# Minibinder variants against a DUF4154 domain

The target is a DUF4154 domain-containing protein from Phycisphaerales.

Target sequence: MLNQPLRGQDQDQEKVNLIKIAYLVNFMRLTSWKDLSKDPKEPPFSLTVIGGQEMIQLLEHAFEDGKFNGRKVQINHLPVDALHDKTSSDKNLKILSNSHLIYMHNTGQDELQAFHREDIEMDYLLVGNMPEFAENGGMIGLQQQQSGISFTVNIKQIRKSSIHVSSKLLRLGVKVRTKNKS

Starting binder sequence: MSLSPEDRAEIERVAREVAEYLRRRLGEALRQLFKTPISPDVLRAIVKVARRADRRVSSALSELRRRFGEEGASYFLEELVEVLRERIRRGR

Every structure and outcome here is computed, and none of the binding has been measured.

## Binder helices 1 and 2

L33V + R51K is predicted to strengthen binding. On binder helix 1, the shorter V33 still rests against target Y23, and on helix 2, K51 keeps the salt bridge that arginine made with target E64. Nearby, binder V49 trades target I21 for H61, and binder A45 leaves target V25. Both mutations conserve the chemistry, and the contacts do not show which one helps. This variant becomes the working design.

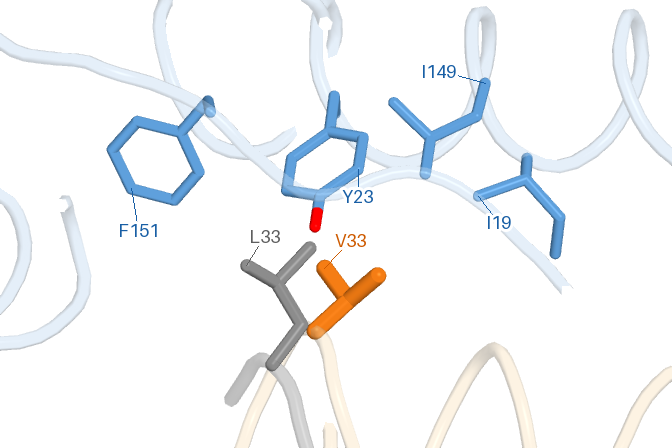
L33V, with the old side chain in gray, the new one in orange, and target residues I19, Y23, I149 and F151 in blue. Here and below, any dashes link polar atoms that lie close in one sampled model; the description keeps to bonds found in a majority of the models.

With F34G + I46V, binding is predicted to strengthen greatly. F34, on helix 1, lay against target A22 and N26, whereas glycine only grazes N26 and L172. On helix 2, V46 keeps isoleucine's contact with target A22. Other binder residues gain contacts: L26 with target I19, A45 with V25 and V49 with I21. Shedding bulk may let both helices sit closer to the target, though the two effects cannot be separated. Both mutations join the working design.

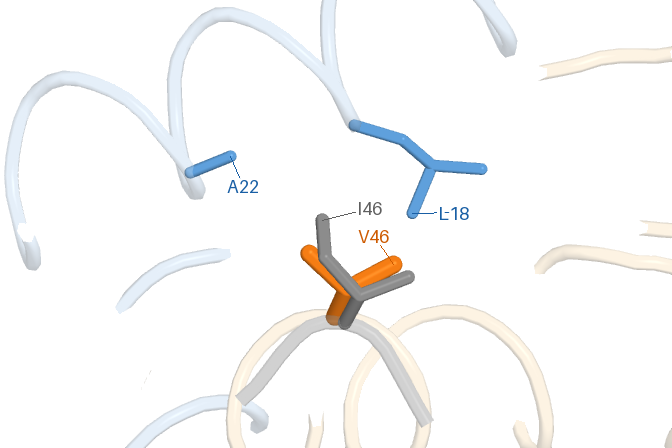
I46V beside target L18 and A22.

K48H + V49Y is predicted to weaken binding sharply. On helix 2, H48 stays near target A62 and D65, but gives up lysine's salt bridge to D65 and its contact with E64. V49 sat among target L18, I21, L58, H61 and A62; tyrosine keeps most of these and adds a hydrogen bond to N17. However, binder L26 and A45 lose the contacts they had just gained. The ring may be too large for this hydrophobic site, and a mostly neutral histidine is probably a poor substitute for lysine. The working design stays as it is.

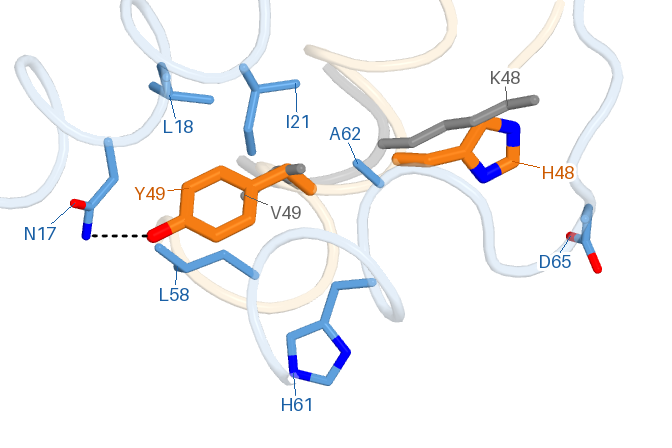
V49Y and K48H with target N17, L18, I21, L58, H61, A62 and D65.

## The end of helix 1, the loop and neighbouring positions

A large weakening of binding is predicted for V33W + S39W. Binder V33 touched target A22, Y23 and N26, while tryptophan leaves A22 and extends to F27, L30, F151 and L172. In the binder loop, S39 hydrogen-bonded to target R29, and W39 finds no lasting partner. New salt bridges form elsewhere, but binder L26 and L30 come away from target K15 and I19. The wider hydrophobic contact seems not to make up for the lost hydrogen bond and disturbed packing, and the variant is dropped.

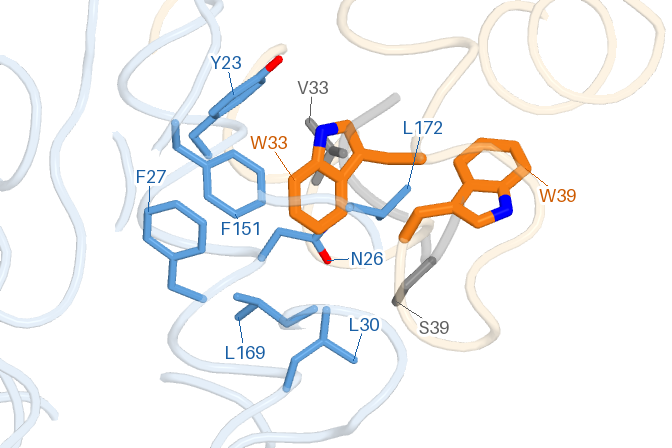
V33W and S39W, with the old binder overlaid on the new pose, and target Y23, N26, F27, L30, F151 and L172.

G34Y + K48L is also predicted to weaken binding substantially. Tyrosine puts a ring back at binder position 34, where it meets target N26 and hydrogen-bonds to R29, while binder S39 loses its own bond to R29. L48 retains only target A62, since leucine cannot pair with acidic D65. Y34 may merely replace an existing hydrogen bond while the variant pays for a lost salt bridge. G34 and K48 remain.

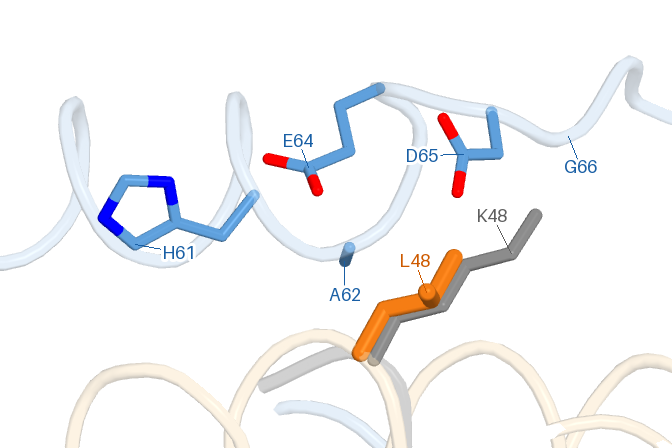
K48L near target H61, A62, E64 and D65.

For L26D + A50T, the prediction is much weaker binding. L26, on helix 1, covered target K15, L18 and I19, and aspartate reaches only K15. On helix 2, position 50 just skims target L18 as either alanine or threonine. Binder R25 also loses its hydrogen bond to the backbone of target Q11. The likelier culprit is the short, charged side chain facing a hydrophobic surface, though neither mutation is tested alone. Neither is kept.

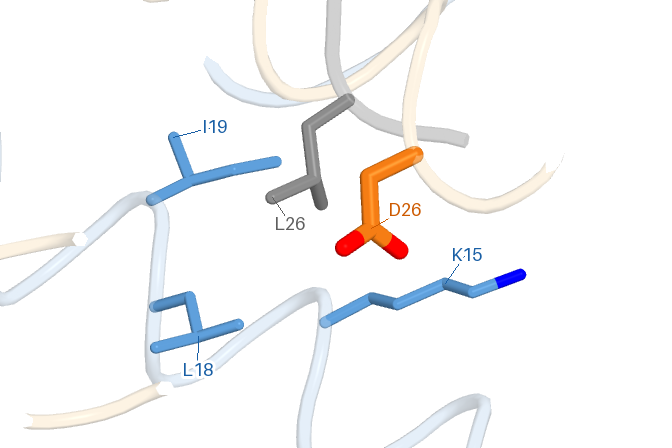
L26D facing target K15, L18 and I19.

K35W + K51H is predicted to weaken binding markedly. Loop residue K35 touched target L172, and tryptophan spreads over Y23, N26, F27, L30 and F151 as well. H51 has no stable contact, so the salt bridge from this position to target E64 is gone. Binder V33, D41 and A45 also lose contacts, which suggests that fitting in the ring may cost packing elsewhere. The working design keeps both lysines.

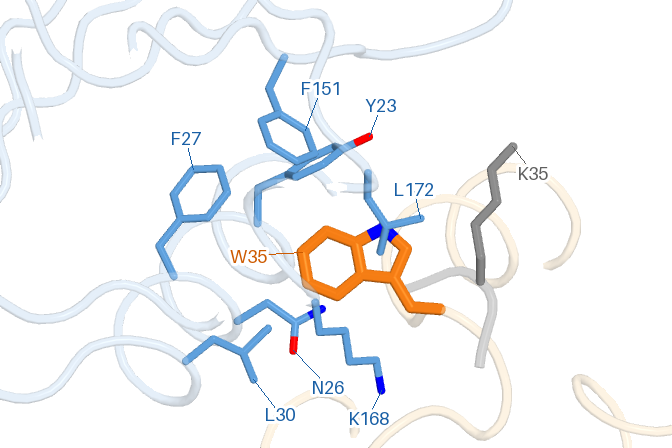
K35W among target Y23, N26, F27, L30, F151 and L172.

## The end of helix 2 and the middle of the interface

R52Q + A53Y leaves predicted binding about the same. At the end of helix 2, Q52 still lies against target H61 but lacks arginine's salt bridge to E64. A53 hardly reached target E14, whereas tyrosine settles against L58 and H61. The new packing may offset the lost charge pair, or both may matter little at this edge. The variant is not adopted.

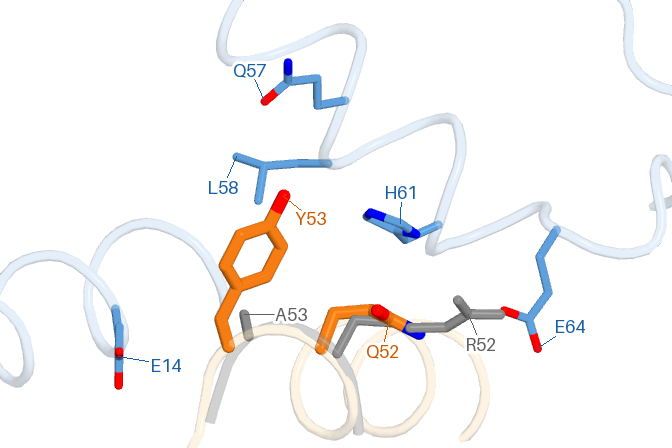
A53Y and R52Q with target E14, L58, H61 and E64.

Q32F + K51Y is predicted to weaken binding by a wide margin. On helix 1, Q32 only brushed target Y23, and phenylalanine engages Y23, N26, F151 and L172. Y51, like histidine before it, gives up the salt bridge to target E64 with nothing in return. Binder T36 gains hydrogen bonds to target N26 and R29, but binder L26 and L30 both lose I19. Helix 1 seems to gain at its end while loosening further back, and the variant is set aside.

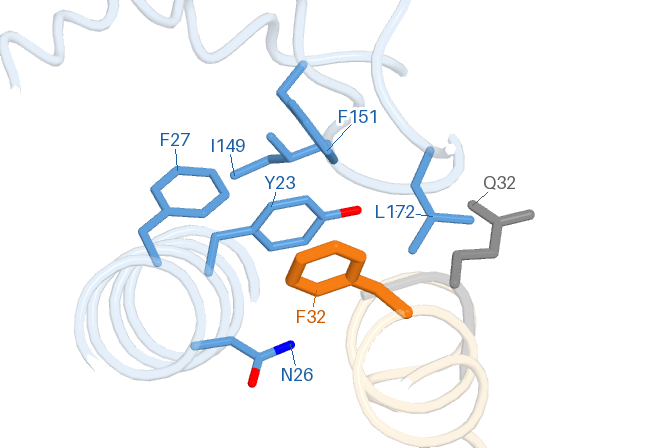
Q32F with target Y23, N26, F27, I149, F151 and L172.

Binding is predicted to weaken with Q32M + V49T. Binder M32 is as marginal against target Y23 as glutamine was. T49 holds on to target L18 and L58 but loses I21, H61 and A62. Threonine is close to valine in shape, so its hydroxyl probably suits this largely nonpolar site less well than a methyl group. Q32 and V49 stay.

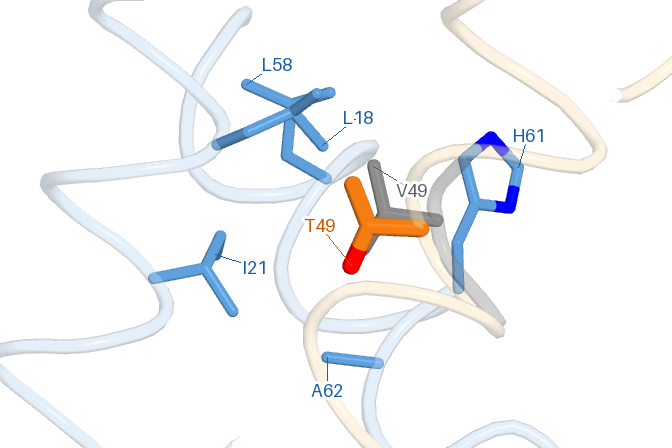
V49T among target L18, I21, L58, H61 and A62.

G34D + A45E is predicted to weaken binding heavily, and the binder shifts on the target. A45, on helix 2, touched target V25; glutamate adds A22 and a salt bridge to R29. Binder D34 moves away from target N26 and L172 and makes only a faint contact with S147. Helix 1 loses its contacts from R25 to target Q11, L26 to L18 and A29 to I19. Larger, charged side chains may not fit at these positions without displacing the binder. The variant is not carried forward.

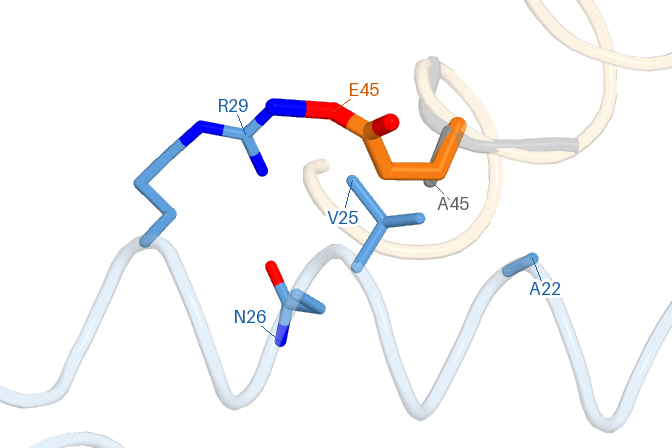
A45E, with the old binder overlaid on the new pose, and target A22, V25, N26 and R29.

With L30A + V46Y, predicted binding weakens so much that the binder cannot be placed reliably. In the working design, binder L30 lies against target I19 and V46 against A22. The new contacts cannot be read, but alanine plausibly leaves a gap while tyrosine crowds a tight spot. Both mutations are discarded.

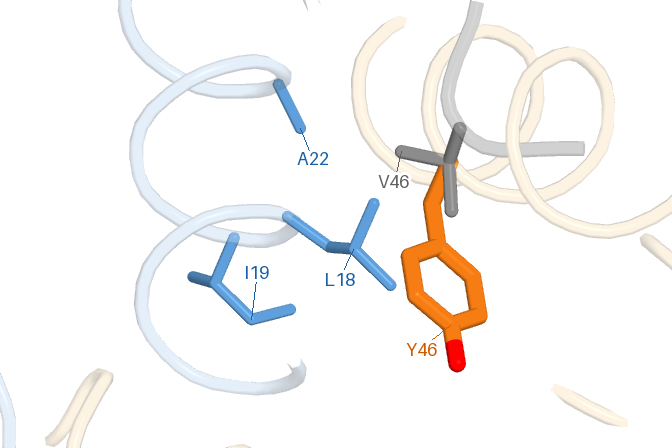
V46Y with target L18, I19 and A22.

## Charged and peripheral positions

R25E + S39D is predicted to weaken binding severely, again leaving the binder's placement uncertain. Binder R25 donated a hydrogen bond to the backbone of target Q11, which glutamate cannot do, and the new charge may be repelled by nearby target E14. Binder S39 hydrogen-bonded to target R29. Aspartate could in principle pair with that arginine, but no dependable structure shows it. R25 and S39 are retained.

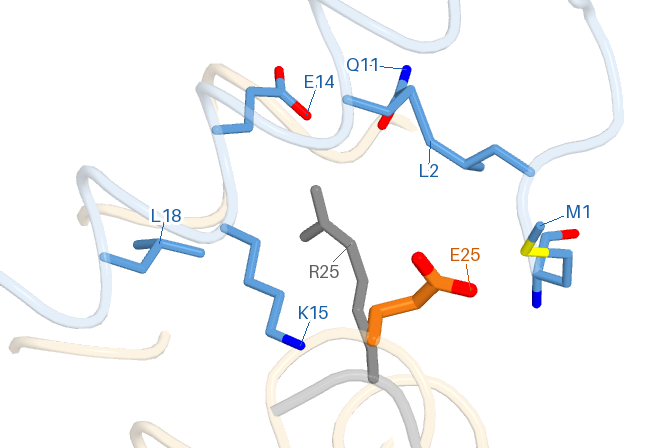
R25E, with the variant overlaid on the working design's pose, near target Q11, E14, K15 and L18.

D41E + V42I makes little difference to predicted binding. Early in helix 2, E41 touches target F68 just as aspartate did. I42 keeps valine's contacts with target A22, V25 and N26 and adds R29, while binder A45 loses V25. There appears to be room for slightly longer side chains of the same kind, but no advantage, so the working design is unchanged.

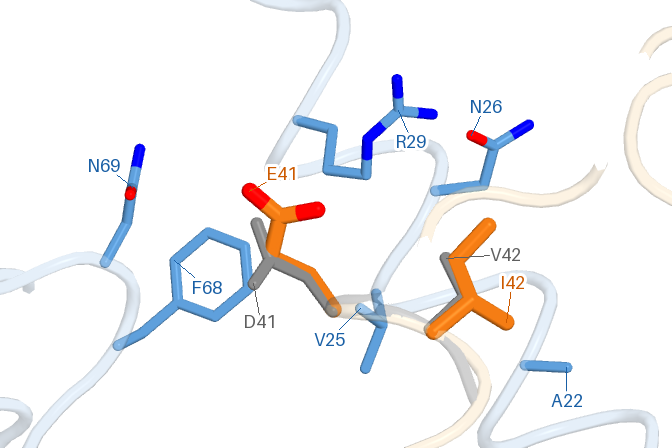
V42I and D41E with target A22, V25, N26, R29 and F68.

L26E + Q32T is predicted to weaken binding considerably. Binder E26 reaches target K15 and I19 but loses L18, and it forms no salt bridge with the lysine. Binder T32 stays on the fringe of target Y23 and L172. Contacts from binder D41 to target F68 and from K48 to E64 also disappear. Together with the aspartate variant, this suggests that position 26 needs a hydrophobic side chain, and the leucine stays.

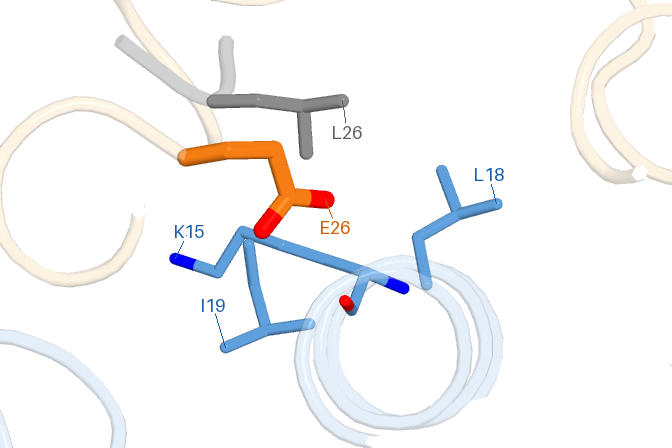
L26E facing target K15, L18 and I19.

Weaker binding is predicted for A29E + A50F. On helix 1, E29 keeps alanine's contact with target I19 and adds a salt bridge to K15. Binder F50 makes a fuller contact with target L18 than alanine did. Yet binder R25 loses its hydrogen bond to target Q11, L26 loses I19 and V46 loses A22. The added bulk may prop the helices away from the target, and both alanines are kept.

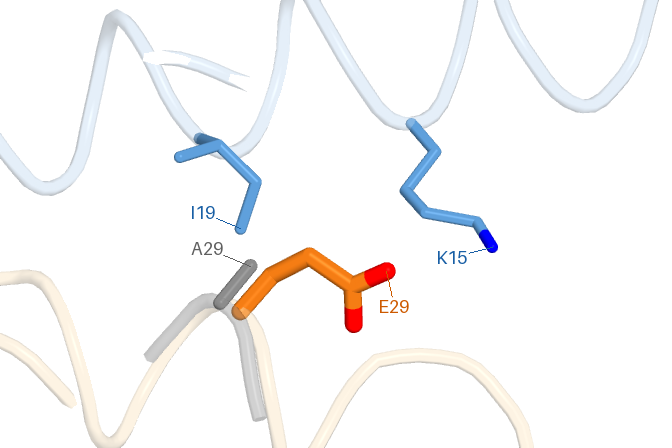
A29E beside target K15 and I19.

R52K + R55Y is predicted to leave binding essentially unchanged. Binder K52 stays against target H61 without the salt bridge to E64, as glutamine did, which suggests that this bridge is dispensable. On helix 3, tyrosine removes the positive charge that R55 held near target R7 and makes no persistent contact. Relieving that apparent repulsion brings no net gain in this pair, so the variant is not adopted.

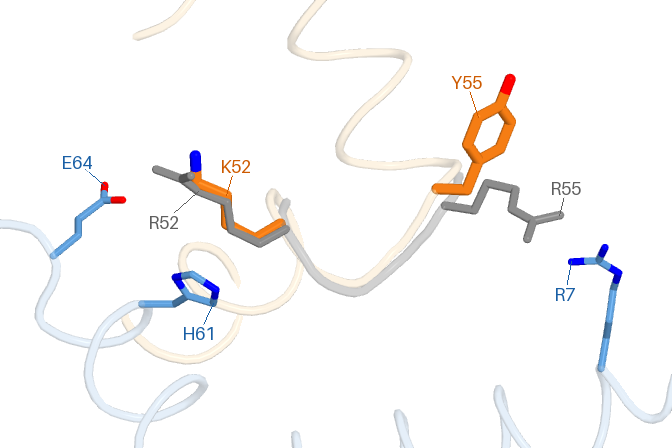
R52K and R55Y with target R7, H61 and E64.

## The resulting design

The best design overall carries L33V + F34G + I46V + R51K. It is predicted to bind far more strongly than the starting binder, with a confidently modelled interface.

Final binder sequence: MSLSPEDRAEIERVAREVAEYLRRRLGEALRQVGKTPISPDVLRAVVKVAKRADRRVSSALSELRRRFGEEGASYFLEELVEVLRERIRRGR

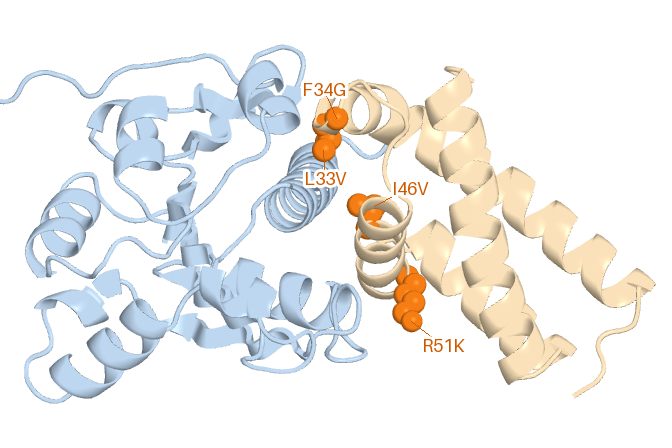
The whole final complex, with the target in pale blue, the binder in pale orange and the side chains that differ from the start as orange spheres.

## What this target wants from a binder

The predictions favor compact nonpolar side chains along the target helix that runs from K15 to N26. Binder L26, A29 and L30 cover target I19, while V33, V42 and V46 surround A22 and A45 meets V25. Binder V49 sits between target L18, I21, L58, H61 and A62, where variants with a polar or an aromatic replacement fare worse. Of the residues tried at binder position 34, glycine appears to fit best.

Around this core, the predictions favor R25 for its hydrogen bond to the target's Q11 backbone, S39 for target R29, and positive side chains at binder positions 48 and 51 for target D65 and E64. Binder positions 41 and 42 tolerate conservative changes, and 52, 53 and 55 accept larger ones.

The predictions disfavor acids at binder position 26, added bulk or charge where the helices lie close to the target, and large rings at 32, 33 or 35 reaching toward target F151 and L172. Because the mutations come in pairs, each single-position preference is an inference. The recurring pattern is that new contacts bring no predicted benefit when the established packing and polar contacts are lost along the way.